The target is an OTU domain-containing protein from Endopterygota, possibly a single domain of it: MKREVLKIQGLLVPHHVVPIKGDGSCLFRALSFLIFNSQKQAPLVRRQIVQLVASDWHSFGILSHDANGDNYRSSADYLEEMSQPYCYGGYCELKAAARIYNYRFEVFRSGELYADAGNHGRAVRRLRFTRDLSCGHFDAYVPA

The starting binder is an antibody Fv: VH: QVQLVQSGAELKKPGSSVKVSCKASGYNFNKYHMNWVKQAPGQGLEWIGRIFPGTRNTHYNQDFKDKATLTVDKSTNTAYMELSSLRSEDTAVYYCARLDIAGISDWGQGTLVTVSS VL: DIQMTQSPSTLSASVGDRVTITCKASENVYDYLSWYQQKPGKAPKLLIYGADILKTGVPSRFSGSGSGTDFTLTISSLQPDDFATYYCGQIYSKPSTFGQGTKVEVK

Predicted starting complex, target first:
């Protein structure tokens, strides 16, 4: 199991990398692991997240991004497209996850905090973000 | 409980058209794709296309793009498939089926369309 | 289009037998693979999705395995209710496509 160190509040803290299948669902598989200890609930996690985003479009619409980087024009367009298994999730979906599952999610890139969602003081779940040539990938971290 | 109830069997002459209905209940109709699937007698399953009621966007199998037209009526939670210029090879059972987190999971009972001279 | 090929086309079996049906995709479908059961005059019934996730209410004697291009449906101990035709189907790429079916019949 691959081991990496994360910079957390000035300390280097070892973590194990939990590999996630690399497809359009990788964020949702990583979240499924961090929430349910299994990647198998990724379809449920995706559905719950995209339904919340669509139902509270006022709060989330401006954060949404399609494959071209543009906001979706409507909650209906968002729901149609983001329900497909190939569609990558990003910060919009991470923020929705934090609200649904009442966790704080911290995303690390190259060992440093890159993004976060959720209230301080909640249980923390940590994601590994790597950016290759054309898209990003999410894995999960567990403390070592 | 999700239910998809299709219109009854149809007996049609070559060259005519038919419109099959699929009334949905037990879920939010506008939030899930509705698929249509053909099963000719003694044959397997062939995907015709799908429609997303919330946007009315459609996607067709190339083999059916000049044969089938998919529509919805949001006020009655009903999906429709119209088959045009009917020929004997269009004789089949036609299913509507909802796409959800488990894939193409909830199926209507099927509608037999028979085309004979 | 992603072609789905099942084997065997027909399978004769007895109650209590272990039954294995295979499905091969012409291209990678990851785990976006489902298995369906169909009895004469009835609509297909979803058994397994995500290659190995059992649909709620489906008996545990059914199981699925595989990823990528090679998939298997297993019935650990065939019951009288299991004589039917089985289809695999993929939803990764449009058009969605199905295998040609495997008829499981009484030996």
């Amino acid at each position: 199991m691959k081991r990496e160190v994360l910079k957390i509040q000035g300390l280097l803290v070892p973590h194990h990398v939990v590999p996630i299948k690399g497809d359009g669902s990788c964020l949702f598989r990583a979240l499924s692991f961090l929430i349910f200890n299994s990647q198998k609930q990724a379809p449920l996690v995706r559905r719950q997240i995209v339904q919340l985003v669509a139902s509270d479009w006022h709060s989330f619409g401006i954060l949404s991004h399609d494959a071209n980087g543009d906001n979706y024009r409507s909650s209906a367009d968002y729901l149609e497209e983001m329900s497909q298994p190939y569609c990558y999730g990003g910060y919009c979906e991470l923020k929705a996850a934090a609200r649904i599952y009442n966790y704080r999610f911290e995303v690390f890139r190259s060992g440093e905090l890159y993004a976060d969602a959720g209230n301080h003081g909640r249980a923390v779940r940590r994601l590994r973000f790597t950016r290759d040539l054309s898209c990003g990938h999410f894995d999960a971290y567990v403390p070592a | 409980q999700v239910q998809l109830v299709q219109s009854g069997a149809e007996l049609k002459k070559p060259g005519s058209s038919v419109k099959v209905s699929c009334k949905a209940s037990g879920y939010n109709f506008n939030k899930y794709h509705m698929n249509w699937v053909k099963q000719a007698p003694g044959q397997g399953l062939e995907w015709i296309g799908r429609i997303f009621p919330g946007t009315r966007n459609t996607h067709y199998n190339q083999d059916f793009k000049d044969k089938a037209t998919l529509t919805v009526d949001k006020s009655t939670n009903t999906a429709y498939m119209e088959l045009s210029s009917l020929r004997s090879e269009d004789t089949a059972v036609y299913y509507c089926a909802r796409l959800d987190i488990a894939g193409i999971s909830d199926w209507g009972q099927g509608t037999l369309v028979t085309v004979s001279s | 289009d992603i072609q789905m090929t099942q084997s065997p086309s027909t399978l004769s079996a007895s109650v209590g037998d272990r039954v294995t049906i295979t499905c091969k995709a012409s291209e990678n479908v990851y785990d976006y693979l489902s298995w369906y059961q169909q009895k004469p005059g009835k609509a297909p019934k979803l058994l397994i999705y995500g290659a190995d996730i059992l649909k709620t209410g489906v008996p545990s004697r059914f199981s699925g395995s595989g990823s990528g291009t090679d998939f298997t449906l297993t019935i650990s101990s065939l019951q009288p209710d299991d004589f039917a035709t089985y289809y695999c189907g993929q939803i990764y790429s449009k058009p969605s496509t199905f295998g040609q079916g495997t008829k499981v019949e009484v030996k």

The site includes helical residues, among them Pro43, Leu44, Arg47 and Gln51 in one stretch and Ala76, Asp77, Leu79 and Glu80 in another. Loops supply Lys21, Asp23, Ser25, Lys40, Gln84, Pro85 and Tyr86. The heavy chain mainly faces the helices, while the light chain meets the loops and the helical Arg29.

Antibody residues carry the prefix H: or L: and are numbered sequentially along each chain; target residues have no prefix. Each mutant is built on, and compared with, the best design so far, called the parent sequence. All structures and binding effects here are computational predictions, not measurements.

## Mutant 1: L:P95S

With L:P95S, the antibody is expected to be a much stronger binder. Neither proline nor serine at this CDR-L3 position keeps steady contact with the target. However, the neighboring L:Lys94 now rests against Tyr86, while L:Tyr32 loses its hydrogen bond to Asp23. Proline restricts the backbone, so its removal may let the loop settle more favorably. This mutant becomes the parent sequence.

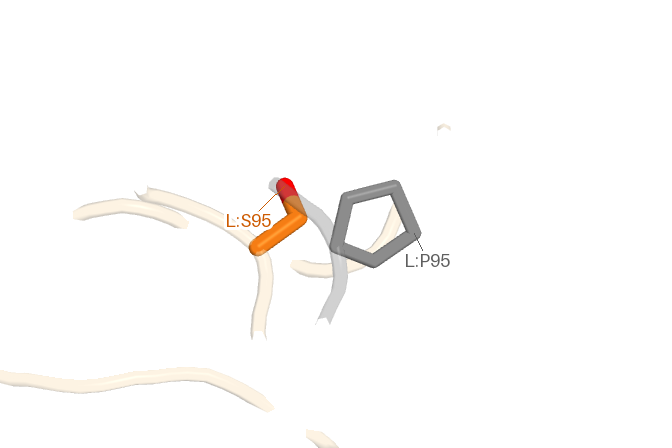
L:P95S, with the old side chain in gray and the new in orange; target residues, blue in these close-ups, are too distant to appear here. Throughout, dashed lines are the polar contacts of just the one model drawn; a bond that most other predictions lack is treated as absent in the text.

## Mutant 2: H:F52L/L:Y30R

This pair is predicted to be very harmful. In the parent sequence, H:Phe52 of CDR-H2 lies against Leu79 and Glu80, and L:Tyr30 of CDR-L1 against Asp23. Arginine might seem a natural partner for that aspartate, but the mutant has no reliably modelled binding position. Two aromatic rings are lost together, and their effects cannot be separated.

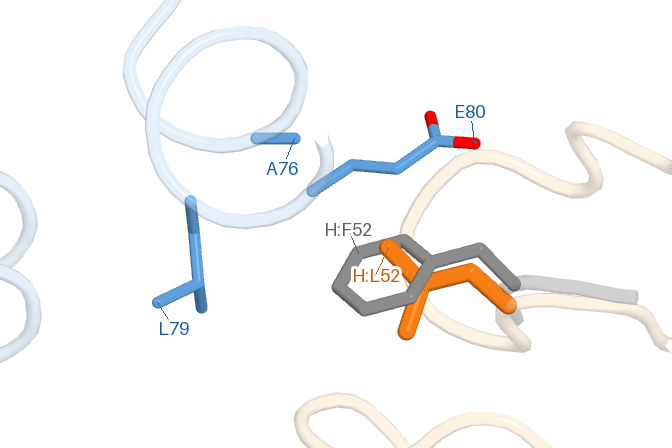
H:F52L overlaid on the parent's pose, beside Ala76, Leu79 and Glu80.

## Mutant 3: H:R50T/L:D31V

H:R50T/L:D31V underperforms badly in silico. Threonine loses the hydrogen bond from H:Arg50 to Gln84, and valine only grazes Lys21 and Arg29, with which L:Asp31 forms salt bridges. The heavy chain also loses its backbone hydrogen bond to Arg47 and contacts with Leu44 and Asp77. A new salt bridge between H:Asp100 and Arg47 evidently does not compensate for the lost polar pairings.

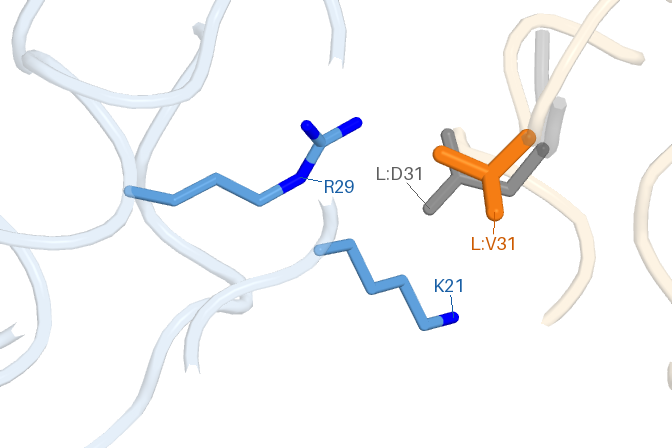
L:D31V with Lys21 and Arg29.

## Mutant 4: H:F52Y/H:T55M

By the model, this double mutant is far less likely to bind. H:Thr55 normally fits against Ala76, Asp77 and Glu80 and hydrogen-bonds to Glu80. Methionine is longer and lacks the hydroxyl, while tyrosine adds a hydroxyl to the ring beside Leu79. Either could crowd the helix, but no dependable pose emerges to show how.

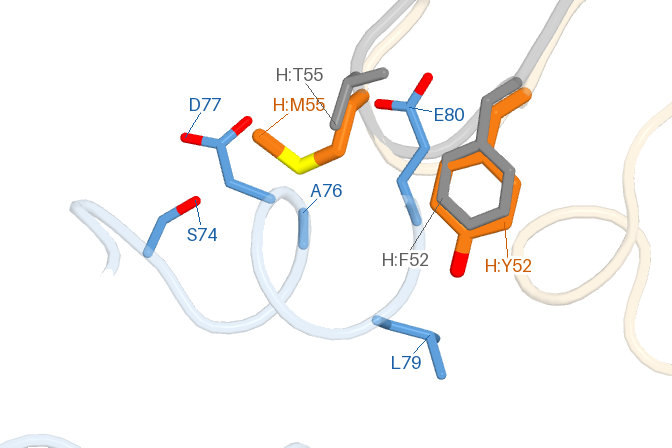
H:F52Y and H:T55M overlaid on the parent's pose, with Ser74, Ala76, Asp77, Leu79 and Glu80.

## Mutant 5: H:Y32S/H:I101K

Together, these substitutions are predicted to destabilize the complex severely. H:Tyr32 of CDR-H1 lies against Arg47, and H:Ile101 of CDR-H3 covers Pro43, Leu44 and Arg47. Serine removes the ring, and lysine brings positive charge to a partly hydrophobic patch that already holds an arginine. Both are plausible liabilities, though the mutant's contacts are uncertain.

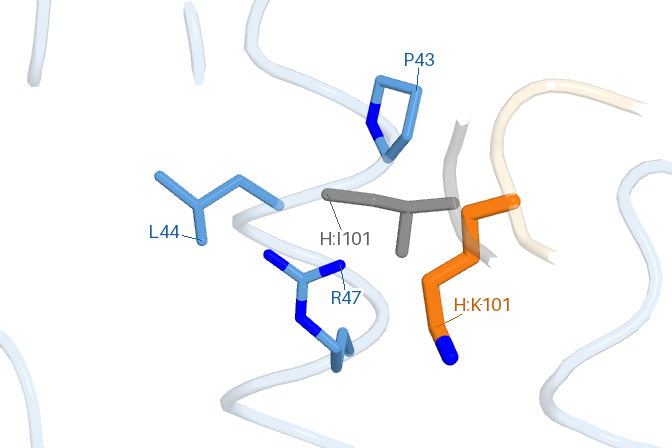
H:I101K with Pro43, Leu44 and Arg47.

## Mutant 6: H:F52Q

H:F52Q alone is expected to give a much weaker binder, and the model cannot place it with confidence. This single substitution isolates the position. A flexible, polar amide probably cannot replace the flat, nonpolar face that phenylalanine presents to Leu79 and the aliphatic part of Glu80.

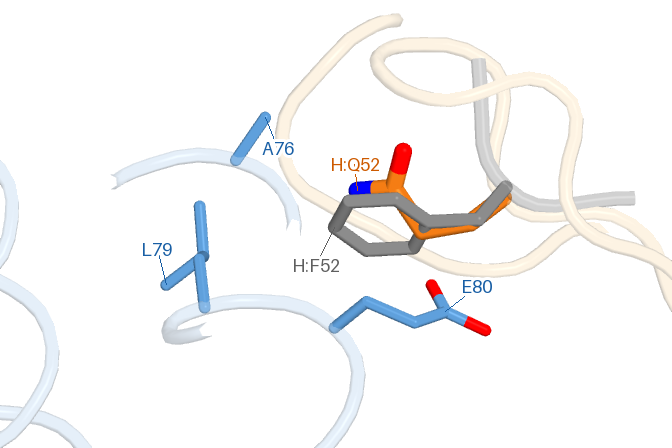
H:F52Q with Ala76, Leu79 and Glu80.

## Mutant 7: H:Y32R

The prediction for H:Y32R is strongly harmful. The tyrosine's contact with Arg47 gives way to no well-defined arrangement. An aromatic ring can lie favorably along an arginine, whereas a second arginine would forfeit that packing and may add repulsion.

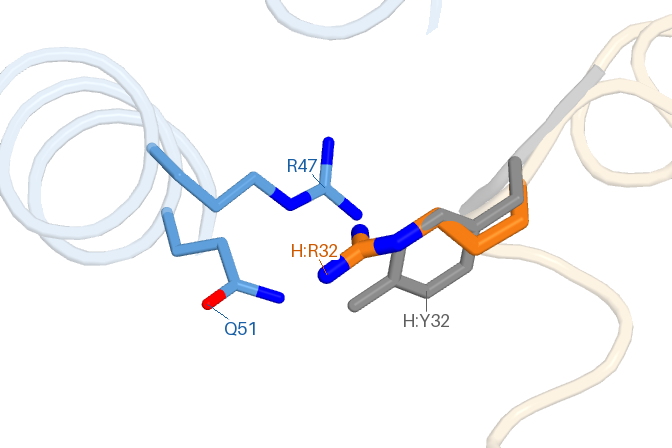
H:Y32R overlaid on the parent's pose, near Arg47 and Gln51.

## Mutant 8: H:T55Y/L:I91L

This mutant greatly underperforms its parent in silico. L:Ile91 of CDR-L3 only brushes Pro85, whereas H:Thr55 sits closely against the helix at Ala76, Asp77 and Glu80. Tyrosine may be too bulky there, as methionine may have been, but without a trustworthy pose the leucine cannot be cleared of blame.

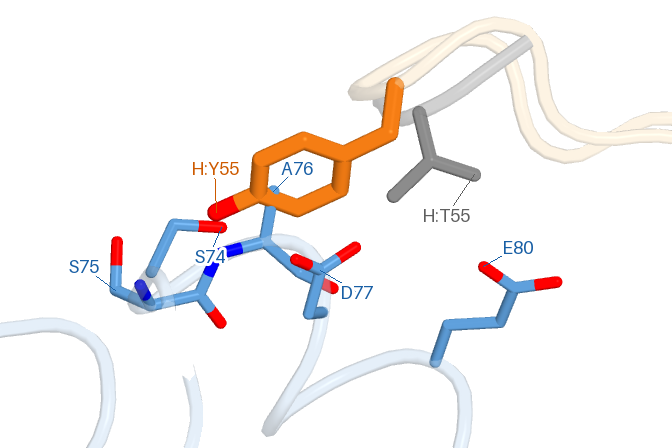
H:T55Y overlaid on the parent's pose, with Ser74, Ser75, Ala76, Asp77 and Glu80.

## Mutant 9: H:T55S

H:T55S is expected to be a weaker binder. Serine keeps the hydrogen bond to Glu80 but loses the packing against Ala76, Asp77 and Glu80. Since the two residues differ only by a methyl group, threonine appears to contribute through shape as well as through its hydroxyl.

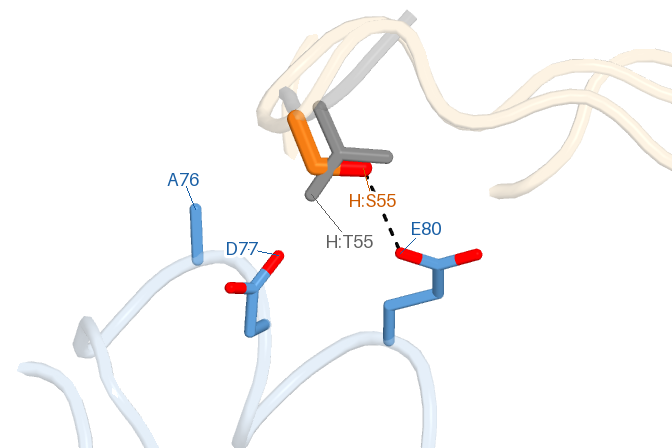
H:T55S with Ala76, Asp77 and Glu80.

## Mutant 10: H:K31Y/H:R56G

H:K31Y/H:R56G is predicted to stabilize the complex. In CDR-H1, H:Tyr31 keeps the lysine's backbone hydrogen bond to Arg47 and its contact with Leu79, and also packs against Gln51. Position H:56 has no lasting target contact as either arginine or glycine. The ring's added contact is a plausible explanation, although glycine could also help by relaxing CDR-H2. Both substitutions enter the parent sequence.

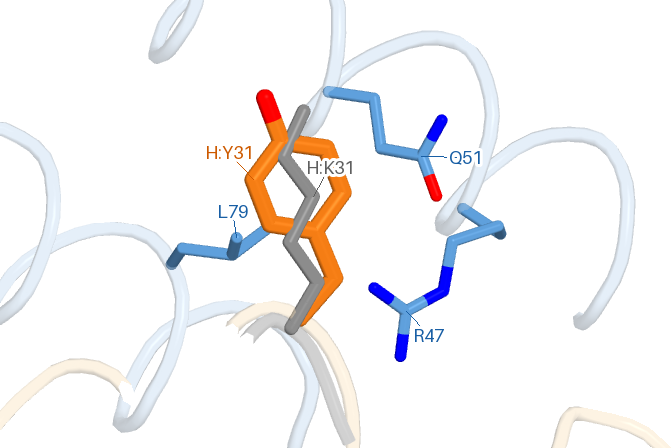
H:K31Y with Arg47, Gln51 and Leu79.

## Mutant 11: H:Y32D/L:D31G

The resulting antibody is far less likely to bind, by the model. H:Asp32 forms a salt bridge with Arg47, but gives up tyrosine's packing there and its hydrogen bond to Gln51. L:Gly31 loses the salt bridges to Lys21 and Arg29. In addition, H:Arg98 comes close to the like-charged Arg47, H:Tyr31 loses its backbone hydrogen bond, and H:Thr55 leaves Asp77. As in mutant 3, a new salt bridge to Arg47 does not rescue the design.

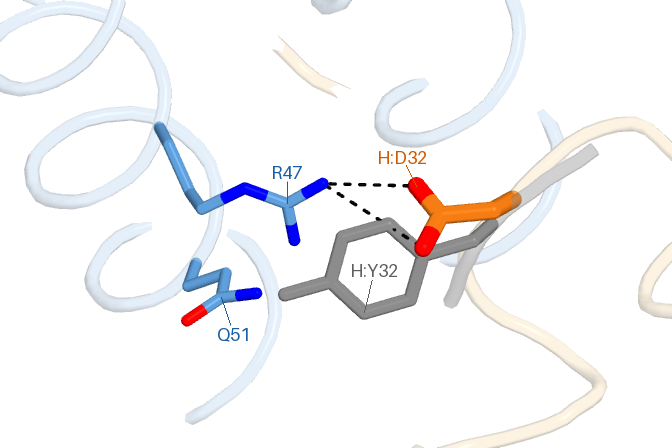
H:Y32D with Arg47 and Gln51.

## Mutant 12: H:F52V/H:I101L

These substitutions are predicted to be highly destabilizing to the complex. Both keep hydrophobic character, yet no convincing pose results. Valine offers Leu79 and Glu80 much less surface than phenylalanine, and leucine changes the branching over Pro43, Leu44 and Arg47. Losing H:Phe52 could be enough, so the tolerance of H:101 for leucine remains unknown.

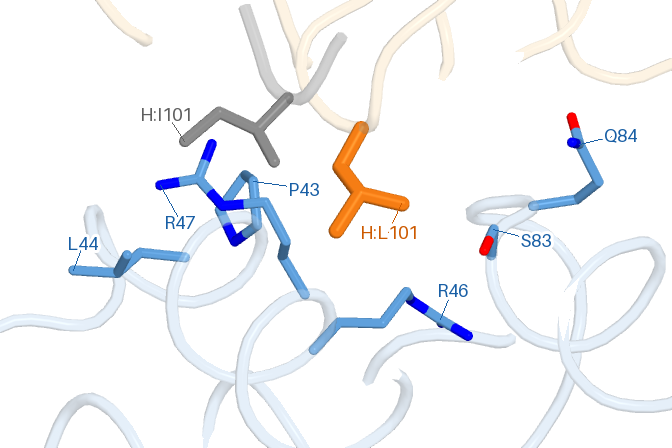
H:I101L with Pro43, Leu44, Arg46, Arg47, Ser83 and Gln84.

## Mutant 13: H:H33F/L:I91Y

H:H33F/L:I91Y outperforms the parent sequence in silico. H:His33 of CDR-H1 hardly reaches Glu80 and Gln84, whereas the larger phenylalanine packs against both. L:Tyr91, like isoleucine, only skims Pro85. Nearby, L:Tyr32 regains its hydrogen bond to Asp23, and L:Tyr92 gains one to that residue's backbone. Better filling and a shift in the light-chain loops may both contribute. The pair is carried forward.

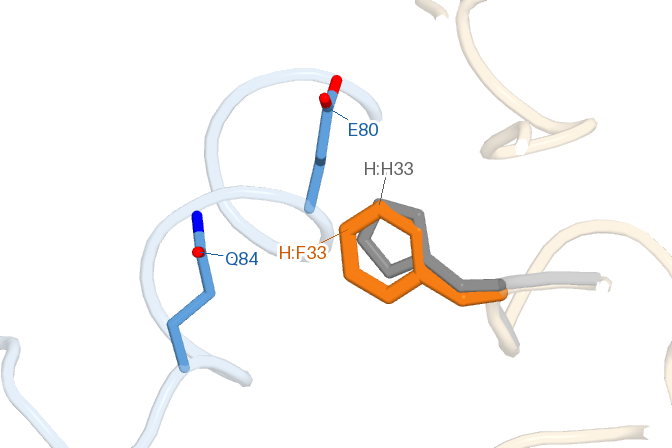
H:H33F with Glu80 and Gln84.

## Mutant 14: L:Y92V

L:Y92V is predicted to be harmful. In CDR-L3, the tyrosine packs against Pro85 and Tyr86 while hydrogen-bonding to the Asp23 backbone. Valine loses that bond and makes only marginal contact with the other two residues. It seems to lack the reach and the polar tip needed to span both target loops.

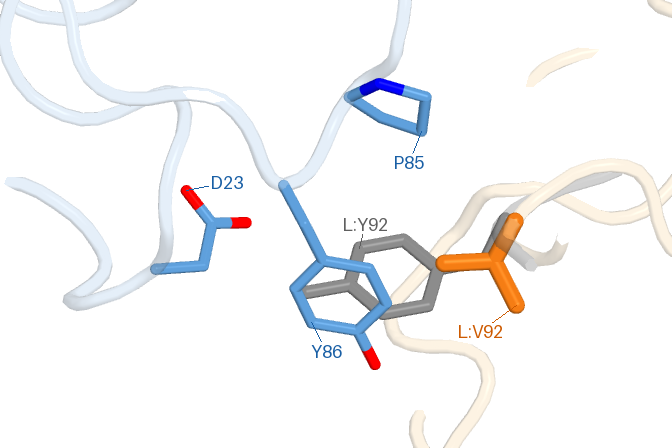
L:Y92V with Asp23, Pro85 and Tyr86.

## Mutant 15: L:Y91F

The model finds L:Y91F essentially harmless, though no better. Both rings make only glancing contact with Pro85, so the hydroxyl appears dispensable, consistent with a position at the margin of the interface. The parent sequence keeps its tyrosine.

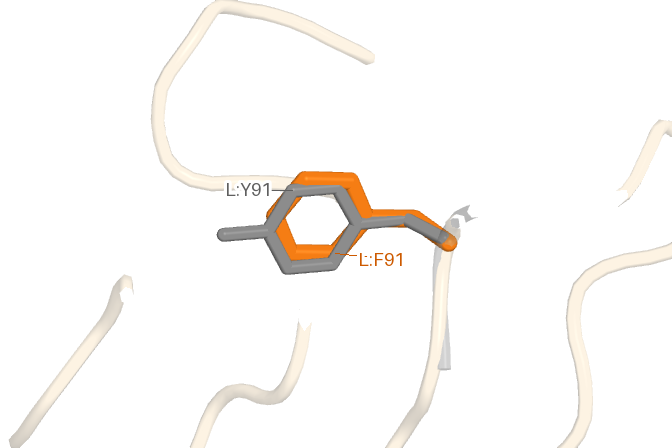
Close-up of L:Y91F, with no target residue near enough to be drawn.

## The resulting design

The best design is mutant 13, which carries H:K31Y/H:H33F/H:R56G/L:I91Y/L:P95S. It is expected to be a much stronger binder than the starting antibody, and its interface is modelled with confidence.

Its sequence is: VH: QVQLVQSGAELKKPGSSVKVSCKASGYNFNYYFMNWVKQAPGQGLEWIGRIFPGTGNTHYNQDFKDKATLTVDKSTNTAYMELSSLRSEDTAVYYCARLDIAGISDWGQGTLVTVSS VL: DIQMTQSPSTLSASVGDRVTITCKASENVYDYLSWYQQKPGKAPKLLIYGADILKTGVPSRFSGSGSGTDFTLTISSLQPDDFATYYCGQYYSKSSTFGQGTKVEVK

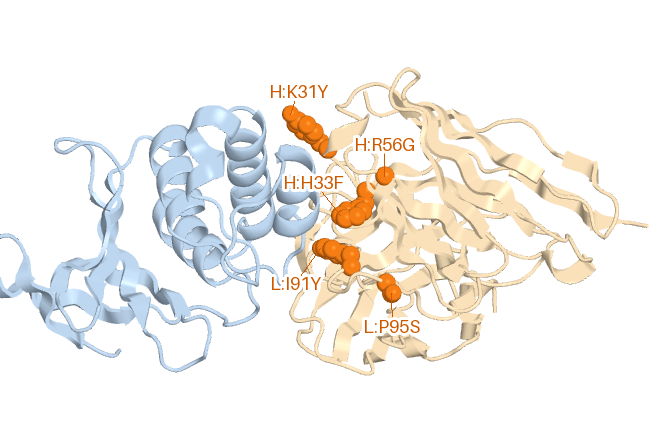
The final complex, with the target in pale blue, the antibody in pale orange and side chains that differ from the start as orange spheres.

## What the target asks of a binder

Against the helices, the predictions favor close packing by aromatic side chains. Single substitutions support H:Phe52 against Leu79 and Glu80, and H:Tyr32 against Arg47. H:Tyr31 and H:Phe33 extend this surface, though each arrives with a second substitution. Position H:55 appears to need threonine's compact combination of methyl and hydroxyl, which shares Glu80 with H:Asn57. H:Ile101 covers Pro43 and Leu44, and H:Arg50 hydrogen-bonds to Gln84, but neither is tested alone.

On the light-chain side, the predictions favor tyrosine at L:92, linking Asp23 with Pro85 and Tyr86, and serine over proline at L:95. Position L:91 accepts either tyrosine or phenylalanine. The design also keeps L:Tyr30 and L:Tyr32 at Asp23, and acidic partners for basic residues: L:Asp31 for Arg29 and L:Asp52 for Lys40.

The predictions argue against trading contacting rings for small or charged side chains, placing more positive charge beside Arg47, or removing the acid at L:31, although the last two rest partly or wholly on double mutants. Even conservative changes deserve caution at H:52 and H:55, where every mutant tried is predicted to bind less well.